Antibody substitutions against a Solanaceae replication protein A subunit

The binder covered a surface made mostly of loops, with a cluster of glutamates, a small hydrophobic patch and an exposed arginine. That surface belonged to replication protein A 70 kDa DNA-binding subunit B-like from Solanaceae, possibly a single domain of it.

Target: MKQMAERFNINAITPETEEWTCKIQVVDKGRPRDNREKTKKYQLMVLQDEEENQVECVIFNVEIMHFADLFRPFHTYLVSVAQVKESNYMYGNPLNKFTWTIDRCTIVEPIETVNPPEDPLPPPTRLNLKPFGNFEYQPEGSEF

Starting antibody Fv: VH: QVQLQESGPGLVKPSETLSLTCTVSGFSISGSSLHWVRQAPGKGLEWLGVIINSRYTKYNTPFTSRLTISVDTSKNQFSLKLSSVTAADTAVYYCARLRRRALEHWGQGTLVTVSS VL: EIVLTQSPDFQSVTPKEKVTITCRASQSVIIFLHWYQQKPDQSPKLLIKHADELESGIPSRFSGSGSGTDFTLTINSLEAEDAATYYCQQTKEYPRTFGQGTKLEIK

Structure prediction before any mutation:
Amino acid sequence: MKQMAERFNINAITPETEEWTCKIQVVDKGRPRDNREKTKKYQLMVLQDEEENQVECVIFNVEIMHFADLFRPFHTYLVSVAQVKESNYMYGNPLNKFTWTIDRCTIVEPIETVNPPEDPLPPPTRLNLKPFGNFEYQPEGSEF
Amino acid sequence: QVQLQESGPGLVKPSETLSLTCTVSGFSISGSSLHWVRQAPGKGLEWLGVIINSRYTKYNTPFTSRLTISVDTSKNQFSLKLSSVTAADTAVYYCARLRRRALEHWGQGTLVTVSS
Amino acid sequence: EIVLTQSPDFQSVTPKEKVTITCRASQSVIIFLHWYQQKPDQSPKLLIKHADELESGIPSRFSGSGSGTDFTLTINSLEAEDAATYYCQQTKEYPRTFGQGTKLEIK
């Protein structure tokens, strides 16, 4: 018998929350970019849950290629145990108090592969897209 | 600073209930993944169970009928109760906190002896 | 239930030598395999998490490798203080399980 995973909505997830799973839709997916120093790559996305709460999400370096074809705009996924950190206000007003990082410890399952089957999230009722920060890079080693 | 500390009686009579408390500090107990692990004298580590998000419990198969793990968020404590103990339950008991799928922080352990 | 089998159960080693300890899982744990060190009368201490990530404060002579079912803990240039029992643990699924342990002693 398959064990039930605990489901959280975005606004219930904090840096202290462990062993969580969140059903999300990719509502924006940026192109991969280099940081200003060209020491690392990053890719930004905006994720939205069934209550239409949104969170900024980043993927770094080699993980960008690992997840390259997995995350598709307006497709639905179960995301488990992304890294959760307080957002950096230095580069503009964040979309959410917290920002997620998808890394090698994060499990991502397309909703189509989930058993028993689950419906994808419906299209967003409104596109309240927030522009990604300013023109400056969100850095690994230059987070201050 | 994250700290975990086990407490409870060091001696328990057979057939009675072993009851331990882990007092935590330096992190929010709500949302956490909090584990109990034991080690019989001279033996290896044995995972007992977990309480996740102050709500979900999972127990190792041999203990499903005897083990209860609970949380008191107001006291920053989580507890273990193991009923119907025998000499085989004599062990050092550890509480531990899992972070991103690894047991990062451990208590110092407390020896519980089951004896008449 | 995922069974973890360590090898060897016991090893007597000379200081400054390289030591390898293996852990084999009965089914894939991906990278969710961790290594702990336990000295006599002490709590276990996390050394390596996620197969190969060195925990903060752990000396760089410790390293981990592997994914899936076969994992290795390596101690390069063993020191006397490394005499301890070493356990692998998987956290891919419940129940969480430990290997049986590998005891290292100094010759």
């Amino acid at each position: 018998m398959k064990q039930m995973a605990e489901r959280f909505n975005i606004n219930a997830i904090t840096p202290e929350t462990e062993e969580w799973t969140c059903k999300i839709q990719v509502v924006d997916k940026g192109r991969p970019r280099d940081n200003r120093e060209k020491t690392k790559k990053y890719q930004l996305m905006v994720l939205q849950d069934e209550e239409e709460n949104q969170v900024e999400c980043v993927i770094f370096n080699v993980e960008i290629m690992h997840f390259a074809d997995l995350f598709r705009p307006f497709h639905t996924y179960l995301v488990s145990v992304a890294q959760v950190k307080e957002s950096n206000y230095m580069y503009g007003n964040p979309l959410n108090k917290f920002t997620w990082t998808i890394d090698r410890c994060t499990i991502v399952e397309p909703i189509e592969t989930v058993n028993p089957p689950e419906d994808p999230l419906p299209p967003p009722t409104r596109l309240n897209l927030k522009p990604f920060g300013n023109f400056e890079y969100q850095p690994e080693g230059s987070e201050f | 600073q994250v700290q975990l500390q086990e407490s409870g009686p060091g001696l328990v009579k057979p057939s009675e209930t072993l009851s331990l408390t882990c007092t935590v500090s330096g992190f929010s107990i709500s949302g956490s993944s909090l584990h109990w692990v034991r080690q019989a004298p001279g033996k290896g580590l044995e995972w007992l169970g977990v309480i996740i998000n102050s709500r979900y419990t999972k127990y190792n198969t041999p203990f499903t009928s005897r083990l209860t793990i609970s949380v008191d968020t107001s006291k920053n404590q989580f507890s273990l109760k193991l009923s119907s103990v025998t000499a085989a339950d004599t062990a050092v008991y550890y509480c531990a906190r899992l972070r991103r799928r690894a047991l990062e922080h451990w208590g110092q352990g407390t020896l519980v002896t089951v004896s008449s | 239930e995922i069974v973890l089998t360590q090898s060897p159960d016991f090893q007597s080693v000379t200081p400054k030598e390289k030591v390898t300890i293996t852990c084999r899982a009965s089914q894939s744990v991906i990278i969710f395999l961790h290594w702990y060190q336990q000295k006599p009368d002490q709590s276990p201490k996390l050394l390596i998490k996620h197969a190969d990530e060195l925990e903060s404060g752990i000396p760089s002579r410790f390293s981990g490798s592997g994914s899936g079912t076969d994992f290795t803990l390596t101690i390069n240039s063993l020191e006397a203080e490394d005499a301890a029992t070493y356990y692998c643990q998987q956290t891919k699924e419940y129940p969480r399980t430990f290997g049986q342990g590998t005891k290292l002693e100094i010759k």

Numbering runs sequentially along each chain, without an antibody scheme. Structures and outcomes alike were computed, so each verdict came from scoring a predicted interface and none from an assay.

The first mutant carried heavy-chain Gly31→Asp in CDR-H1, where glycine had shared a backbone-to-backbone hydrogen bond with target Glu18. It was inferior by the score to the starting design, which remained the incumbent. Asp31 lay against target Glu16, the hydrogen bond disappeared, and heavy-chain Asn53 lost contact with target Phe8. Placing a carboxylate beside glutamates probably introduced repulsion.

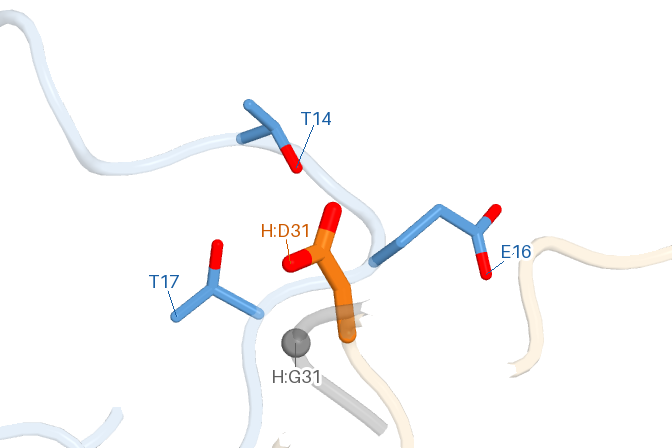
Heavy-chain Gly31→Asp near target Thr14, Glu16 and Thr17, with the old residue gray, the new one orange and the target blue. Each close-up shows one of several predicted models, with close polar atoms joined by dashes; the text counts only contacts that most of the models share.

Light-chain Tyr94→Gln replaced a CDR-L3 ring that rested on target Glu19 and hydrogen-bonded to it. The substitution was predicted to be tolerated, and the incumbent stayed. Gln94 made no lasting contact, and heavy-chain Ser33 and Tyr56 lost their packing against target Glu18 and Glu6, respectively. The contacts did not explain why these losses cost so little.

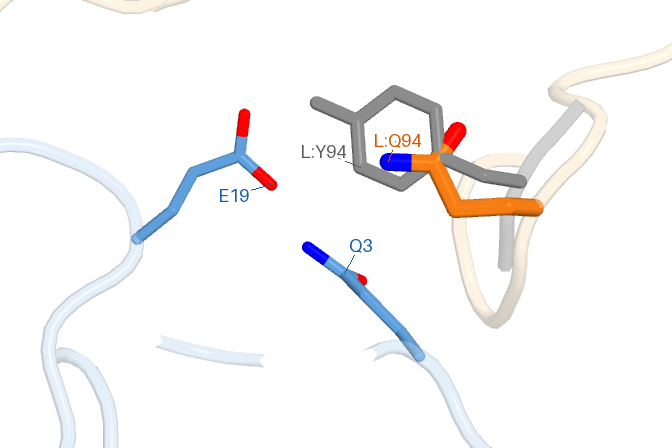
Light-chain Tyr94→Gln beside target Gln3 and Glu19.

Next came heavy-chain Arg100→Met/light-chain Ile31→Leu. Arg100, in CDR-H3, had formed a salt bridge with target Asp103, hydrogen bonds with Glu18 and the Val81 backbone, and a contact with Gln83. Ile31, in CDR-L1, had leaned on target Arg104. The pair was predicted to be severely damaging, and the binder could not be placed reliably. Methionine's lack of a side-chain hydrogen-bond donor may have mattered, though neither substitution was tested alone.

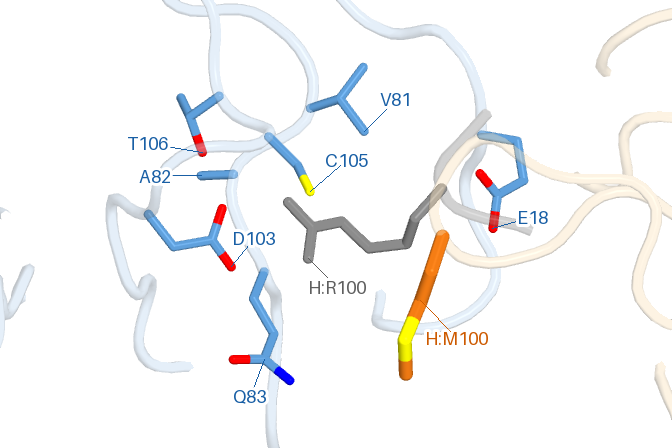
Heavy-chain Arg100→Met, overlaid on the earlier pose, with target Glu18, Val81, Gln83 and Asp103.

In heavy-chain Arg55→Ser/Leu98→Tyr, the CDR-H2 arginine had paired with target Glu6 and the CDR-H3 leucine had touched target Glu19. This mutant was predicted to destabilize the complex. Ser55 only grazed Glu6, while Tyr98 still met Glu19, which lost its packing with light-chain Tyr94. Either the missing salt bridge or crowding around Glu19 could have been responsible.

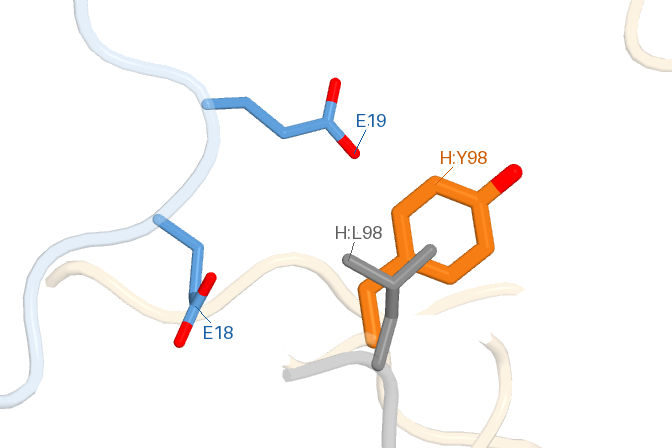
Heavy-chain Leu98→Tyr next to target Glu18 and Glu19.

Heavy-chain Leu98→Asp/light-chain Phe32→Tyr changed the same leucine along with a CDR-L1 ring that covered target Cys105 and Ile107. By the score it was far inferior. No dependable arrangement of the complex emerged. An acid beside target Glu19 was a plausible cause, but a hydroxyl at the hydrophobic patch might also have hurt.

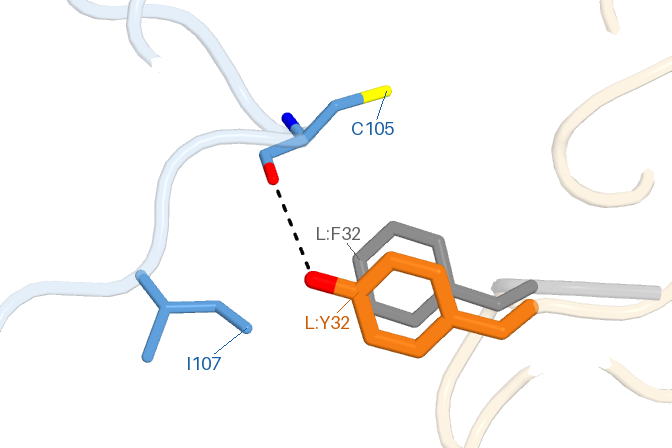
Light-chain Phe32→Tyr with target Cys105 and Ile107.

Heavy-chain Arg97→Gln exchanged the CDR-H3 salt-bridge partner of target Glu16 for a neutral amide. It was predicted to be damaging. Gln97 had no consistent target contact, and a new hydrogen bond from heavy-chain Tyr56 to target Glu6 apparently failed to offset the lost attraction to the acidic loop.

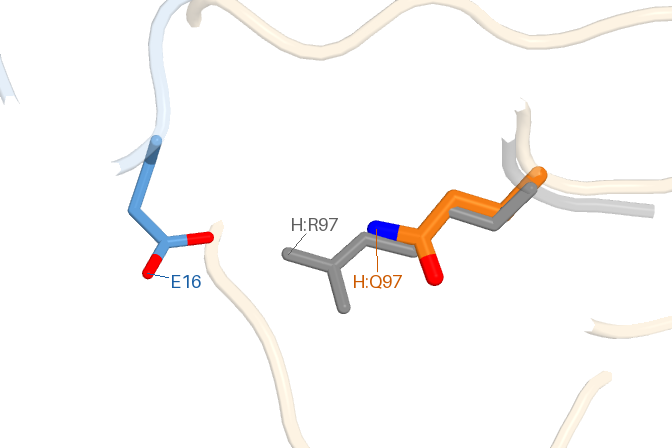
Heavy-chain Arg97→Gln and target Glu16.

Heavy-chain Arg100→Asn/light-chain Ile31→Tyr revisited the residues that had engaged target Asp103 and Arg104, respectively. The prediction was a greatly destabilized complex, with no trustworthy placement of the binder. Asparagine may have been too short to span the arginine's site, or tyrosine too bulky for the isoleucine's.

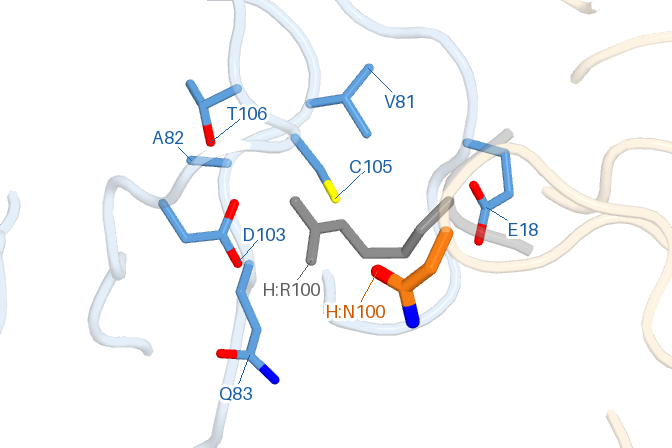
Heavy-chain Arg100→Asn, superimposed on the earlier pose, among target Val81, Gln83 and Asp103.

Another mutant combined heavy-chain Arg101→Trp/light-chain Phe32→Leu. Arg101, in CDR-H3, had only brushed target Ser80, Val81, Cys105 and Ile107, whereas Phe32 had sat against the last two. The pair was predicted to be advantageous and became the incumbent. Trp101 lay against Val81 and Ile107 and hydrogen-bonded to the Cys105 backbone, while Leu32 kept only light contact. Heavy-chain Ser33 and light-chain Tyr94 lost packing against target Glu18 and Glu19, respectively. An indole, offering both a broad nonpolar face and an NH donor, probably suited this patch, and the smaller leucine may have made room for it. Their contributions could not be separated.

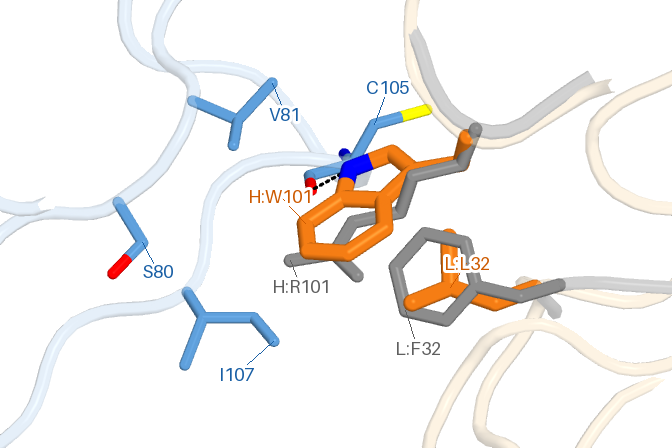
Heavy-chain Arg101→Trp/light-chain Phe32→Leu with target Ser80, Val81, Cys105 and Ile107.

Heavy-chain Thr57→Ser trimmed a CDR-H2 residue with no regular target contact. The result was about level by the score, and it was not carried forward. Serine made no lasting contact either, suggesting that the methyl group mattered little to the interface.

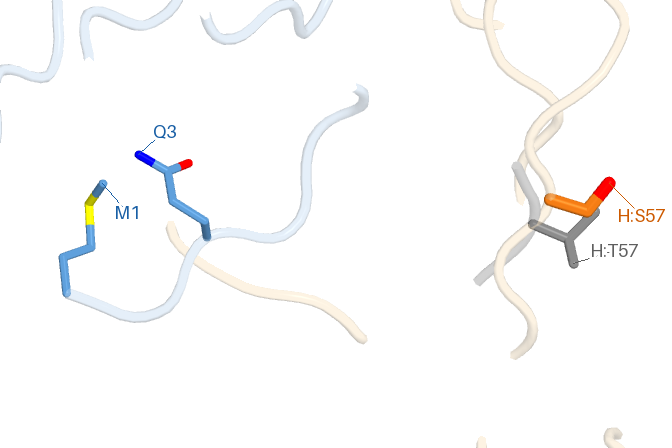
Heavy-chain Thr57→Ser shown with target Met1 and Gln3.

Heavy-chain Ile52→Leu/Trp101→Arg altered a CDR-H2 contact with target Glu19 and put arginine back where tryptophan had met Val81, Cys105 and Ile107. This was far inferior to the incumbent by the score, and the binding geometry became uncertain. With light-chain Leu32 retained, neither position offered the hydrophobic patch an aromatic ring. That was a likely cause, although the altered branching at heavy-chain position 52 could have contributed.

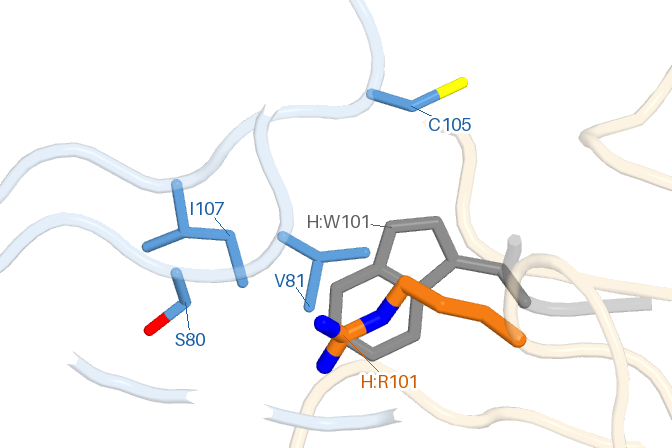
Heavy-chain Trp101→Arg beside target Val81, Cys105 and Ile107.

Heavy-chain Ser33→Lys/Arg100→Met replaced a small CDR-H1 residue hydrogen-bonded to target Glu19, together with the arginine paired with target Asp103. Severe damage was predicted, and no reliable contacts could be read. Lysine may have been too long despite its complementary charge, while methionine again offered Asp103 no donor.

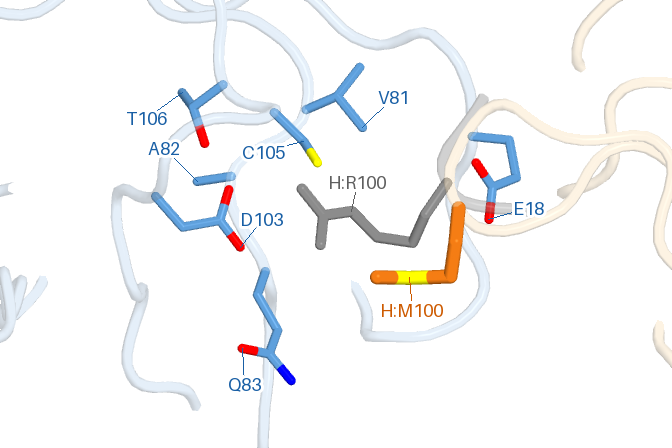
Heavy-chain Arg100→Met, mapped onto the earlier pose, near target Glu18, Gln83 and Asp103.

Heavy-chain Arg100→Tyr changed that arginine alone, at its site among target Glu18, Val81, Gln83 and Asp103. It was predicted to stabilize the complex and became the incumbent. Tyr100 kept the backbone hydrogen bond to Glu18, pressed against Val81, Gln83 and Cys105, and hydrogen-bonded to Asp103. The site therefore seemed to reward reach, packing and a polar tip without requiring a charge.

Other heavy-chain contacts shifted too. Ser33 regained target Glu18, Tyr56 reached Phe8, and Lys58 hydrogen-bonded to the Met4 backbone, while Gly31 and Asn53 lost their bonds to Glu18 and Glu6, respectively.

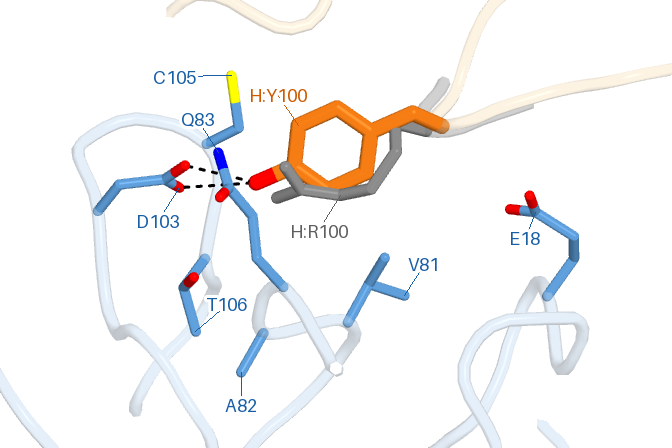
Heavy-chain Arg100→Tyr among target Glu18, Val81, Gln83, Asp103 and Cys105.

Heavy-chain Arg99→Tyr/light-chain Arg96→Ser involved two salt-bridging residues, the first paired with target Glu16 and Glu18, the second with Glu19. The mutant was predicted to be highly damaging. The binder adopted a different pose, with Tyr99 against target Pro120 and Ser96 lacking a steady partner. Removing both positive charges probably released the acidic loop.

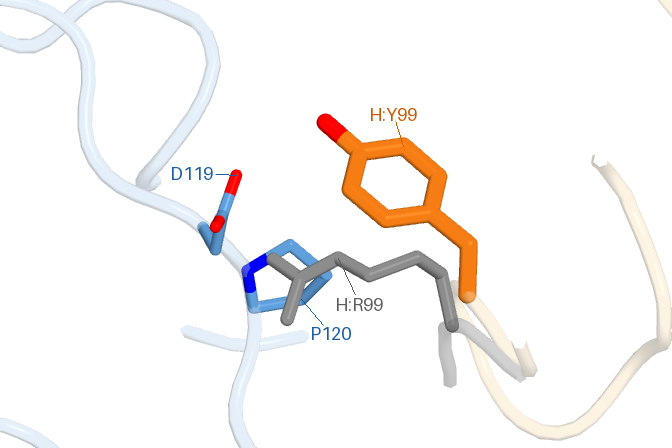
Heavy-chain Arg99→Tyr near target Asp119 and Pro120, with the old binder overlaid on the new pose.

In heavy-chain Tyr59→Ala/Tyr100→Trp, the Tyr59 backbone had hydrogen-bonded to target Gln3, and Tyr100 had linked target Glu18 and Asp103. Strong destabilization was predicted. Ala59 lost its contact, and Trp100 still touched target Val81 and Gln83 but made neither hydrogen bond. Heavy-chain Gly31 and Arg55 regained contacts, while His35, Tyr56 and Lys58 lost some. Tryptophan probably could not place a donor where the hydroxyl had been, though alanine may also have unsettled CDR-H2.

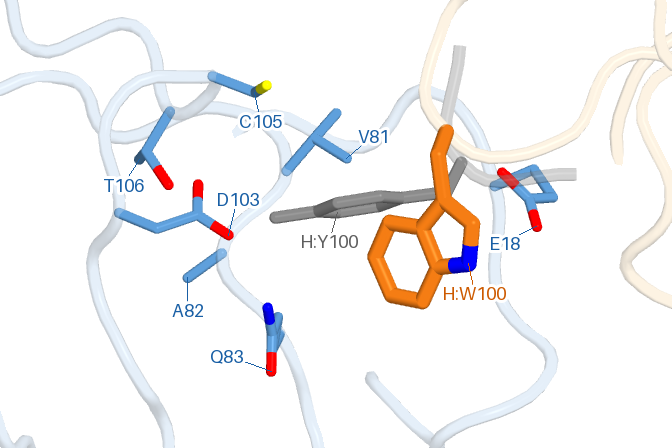
Heavy-chain Tyr100→Trp with target Val81, Gln83 and Asp103.

Light-chain Arg96→Lys swapped the CDR-L3 residue salt-bridged to target Glu19. It was predicted to be tolerated but did not displace the incumbent. Lysine preserved the bridge, suggesting that charge mattered more than the guanidinium shape. Light-chain Tyr94 traded packing against target Ala5 for Glu19, and light-chain Lys92 lost target Ile107.

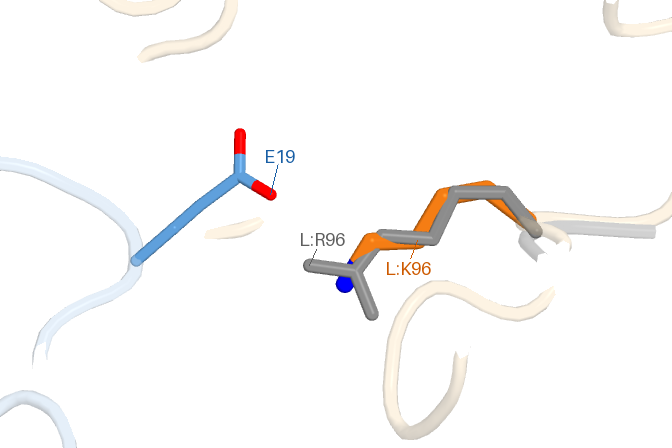
Light-chain Arg96→Lys beside target Glu19.

The best design overall carried heavy-chain Arg100→Tyr/Arg101→Trp and light-chain Phe32→Leu. It was far superior to the start by the score, and its interface was predicted with confidence.

Final design: VH: QVQLQESGPGLVKPSETLSLTCTVSGFSISGSSLHWVRQAPGKGLEWLGVIINSRYTKYNTPFTSRLTISVDTSKNQFSLKLSSVTAADTAVYYCARLRYWALEHWGQGTLVTVSS VL: EIVLTQSPDFQSVTPKEKVTITCRASQSVIILLHWYQQKPDQSPKLLIKHADELESGIPSRFSGSGSGTDFTLTINSLEAEDAATYYCQQTKEYPRTFGQGTKLEIK

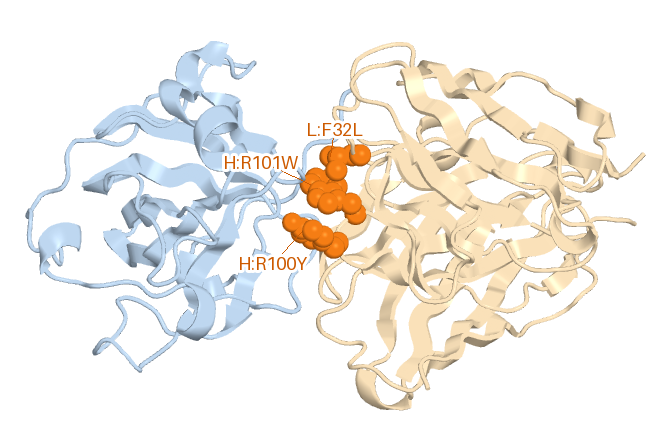
The final complex, with the target pale blue, the binder pale orange and side chains that differ from the start as orange spheres.

The predictions favored aromatic CDR-H3 residues that could both pack and hydrogen-bond: heavy-chain Tyr100 reaching target Asp103, and heavy-chain Trp101, accompanied by light-chain Leu32, covering target Val81, Cys105 and Ile107. Opposite target Glu16, Glu18 and Glu19 they favored positive charge, supplied by heavy-chain Arg99, either arginine or lysine at light-chain position 96 and, at least in the starting design, heavy-chain Arg97. Heavy-chain Ser33, Ile52 and Leu98 provided a close fit around Glu19. Light-chain Asp52 and Glu53 paired with target Arg104 but were never varied.

The predictions argued against adding acids or bulk beside the glutamates, removing their positive partners, leaving the hydrophobic patch without a ring, or giving heavy-chain position 100 a side chain unable to bond with target Asp103. Several of these cautions rested on paired substitutions, so they were less certain for any single position.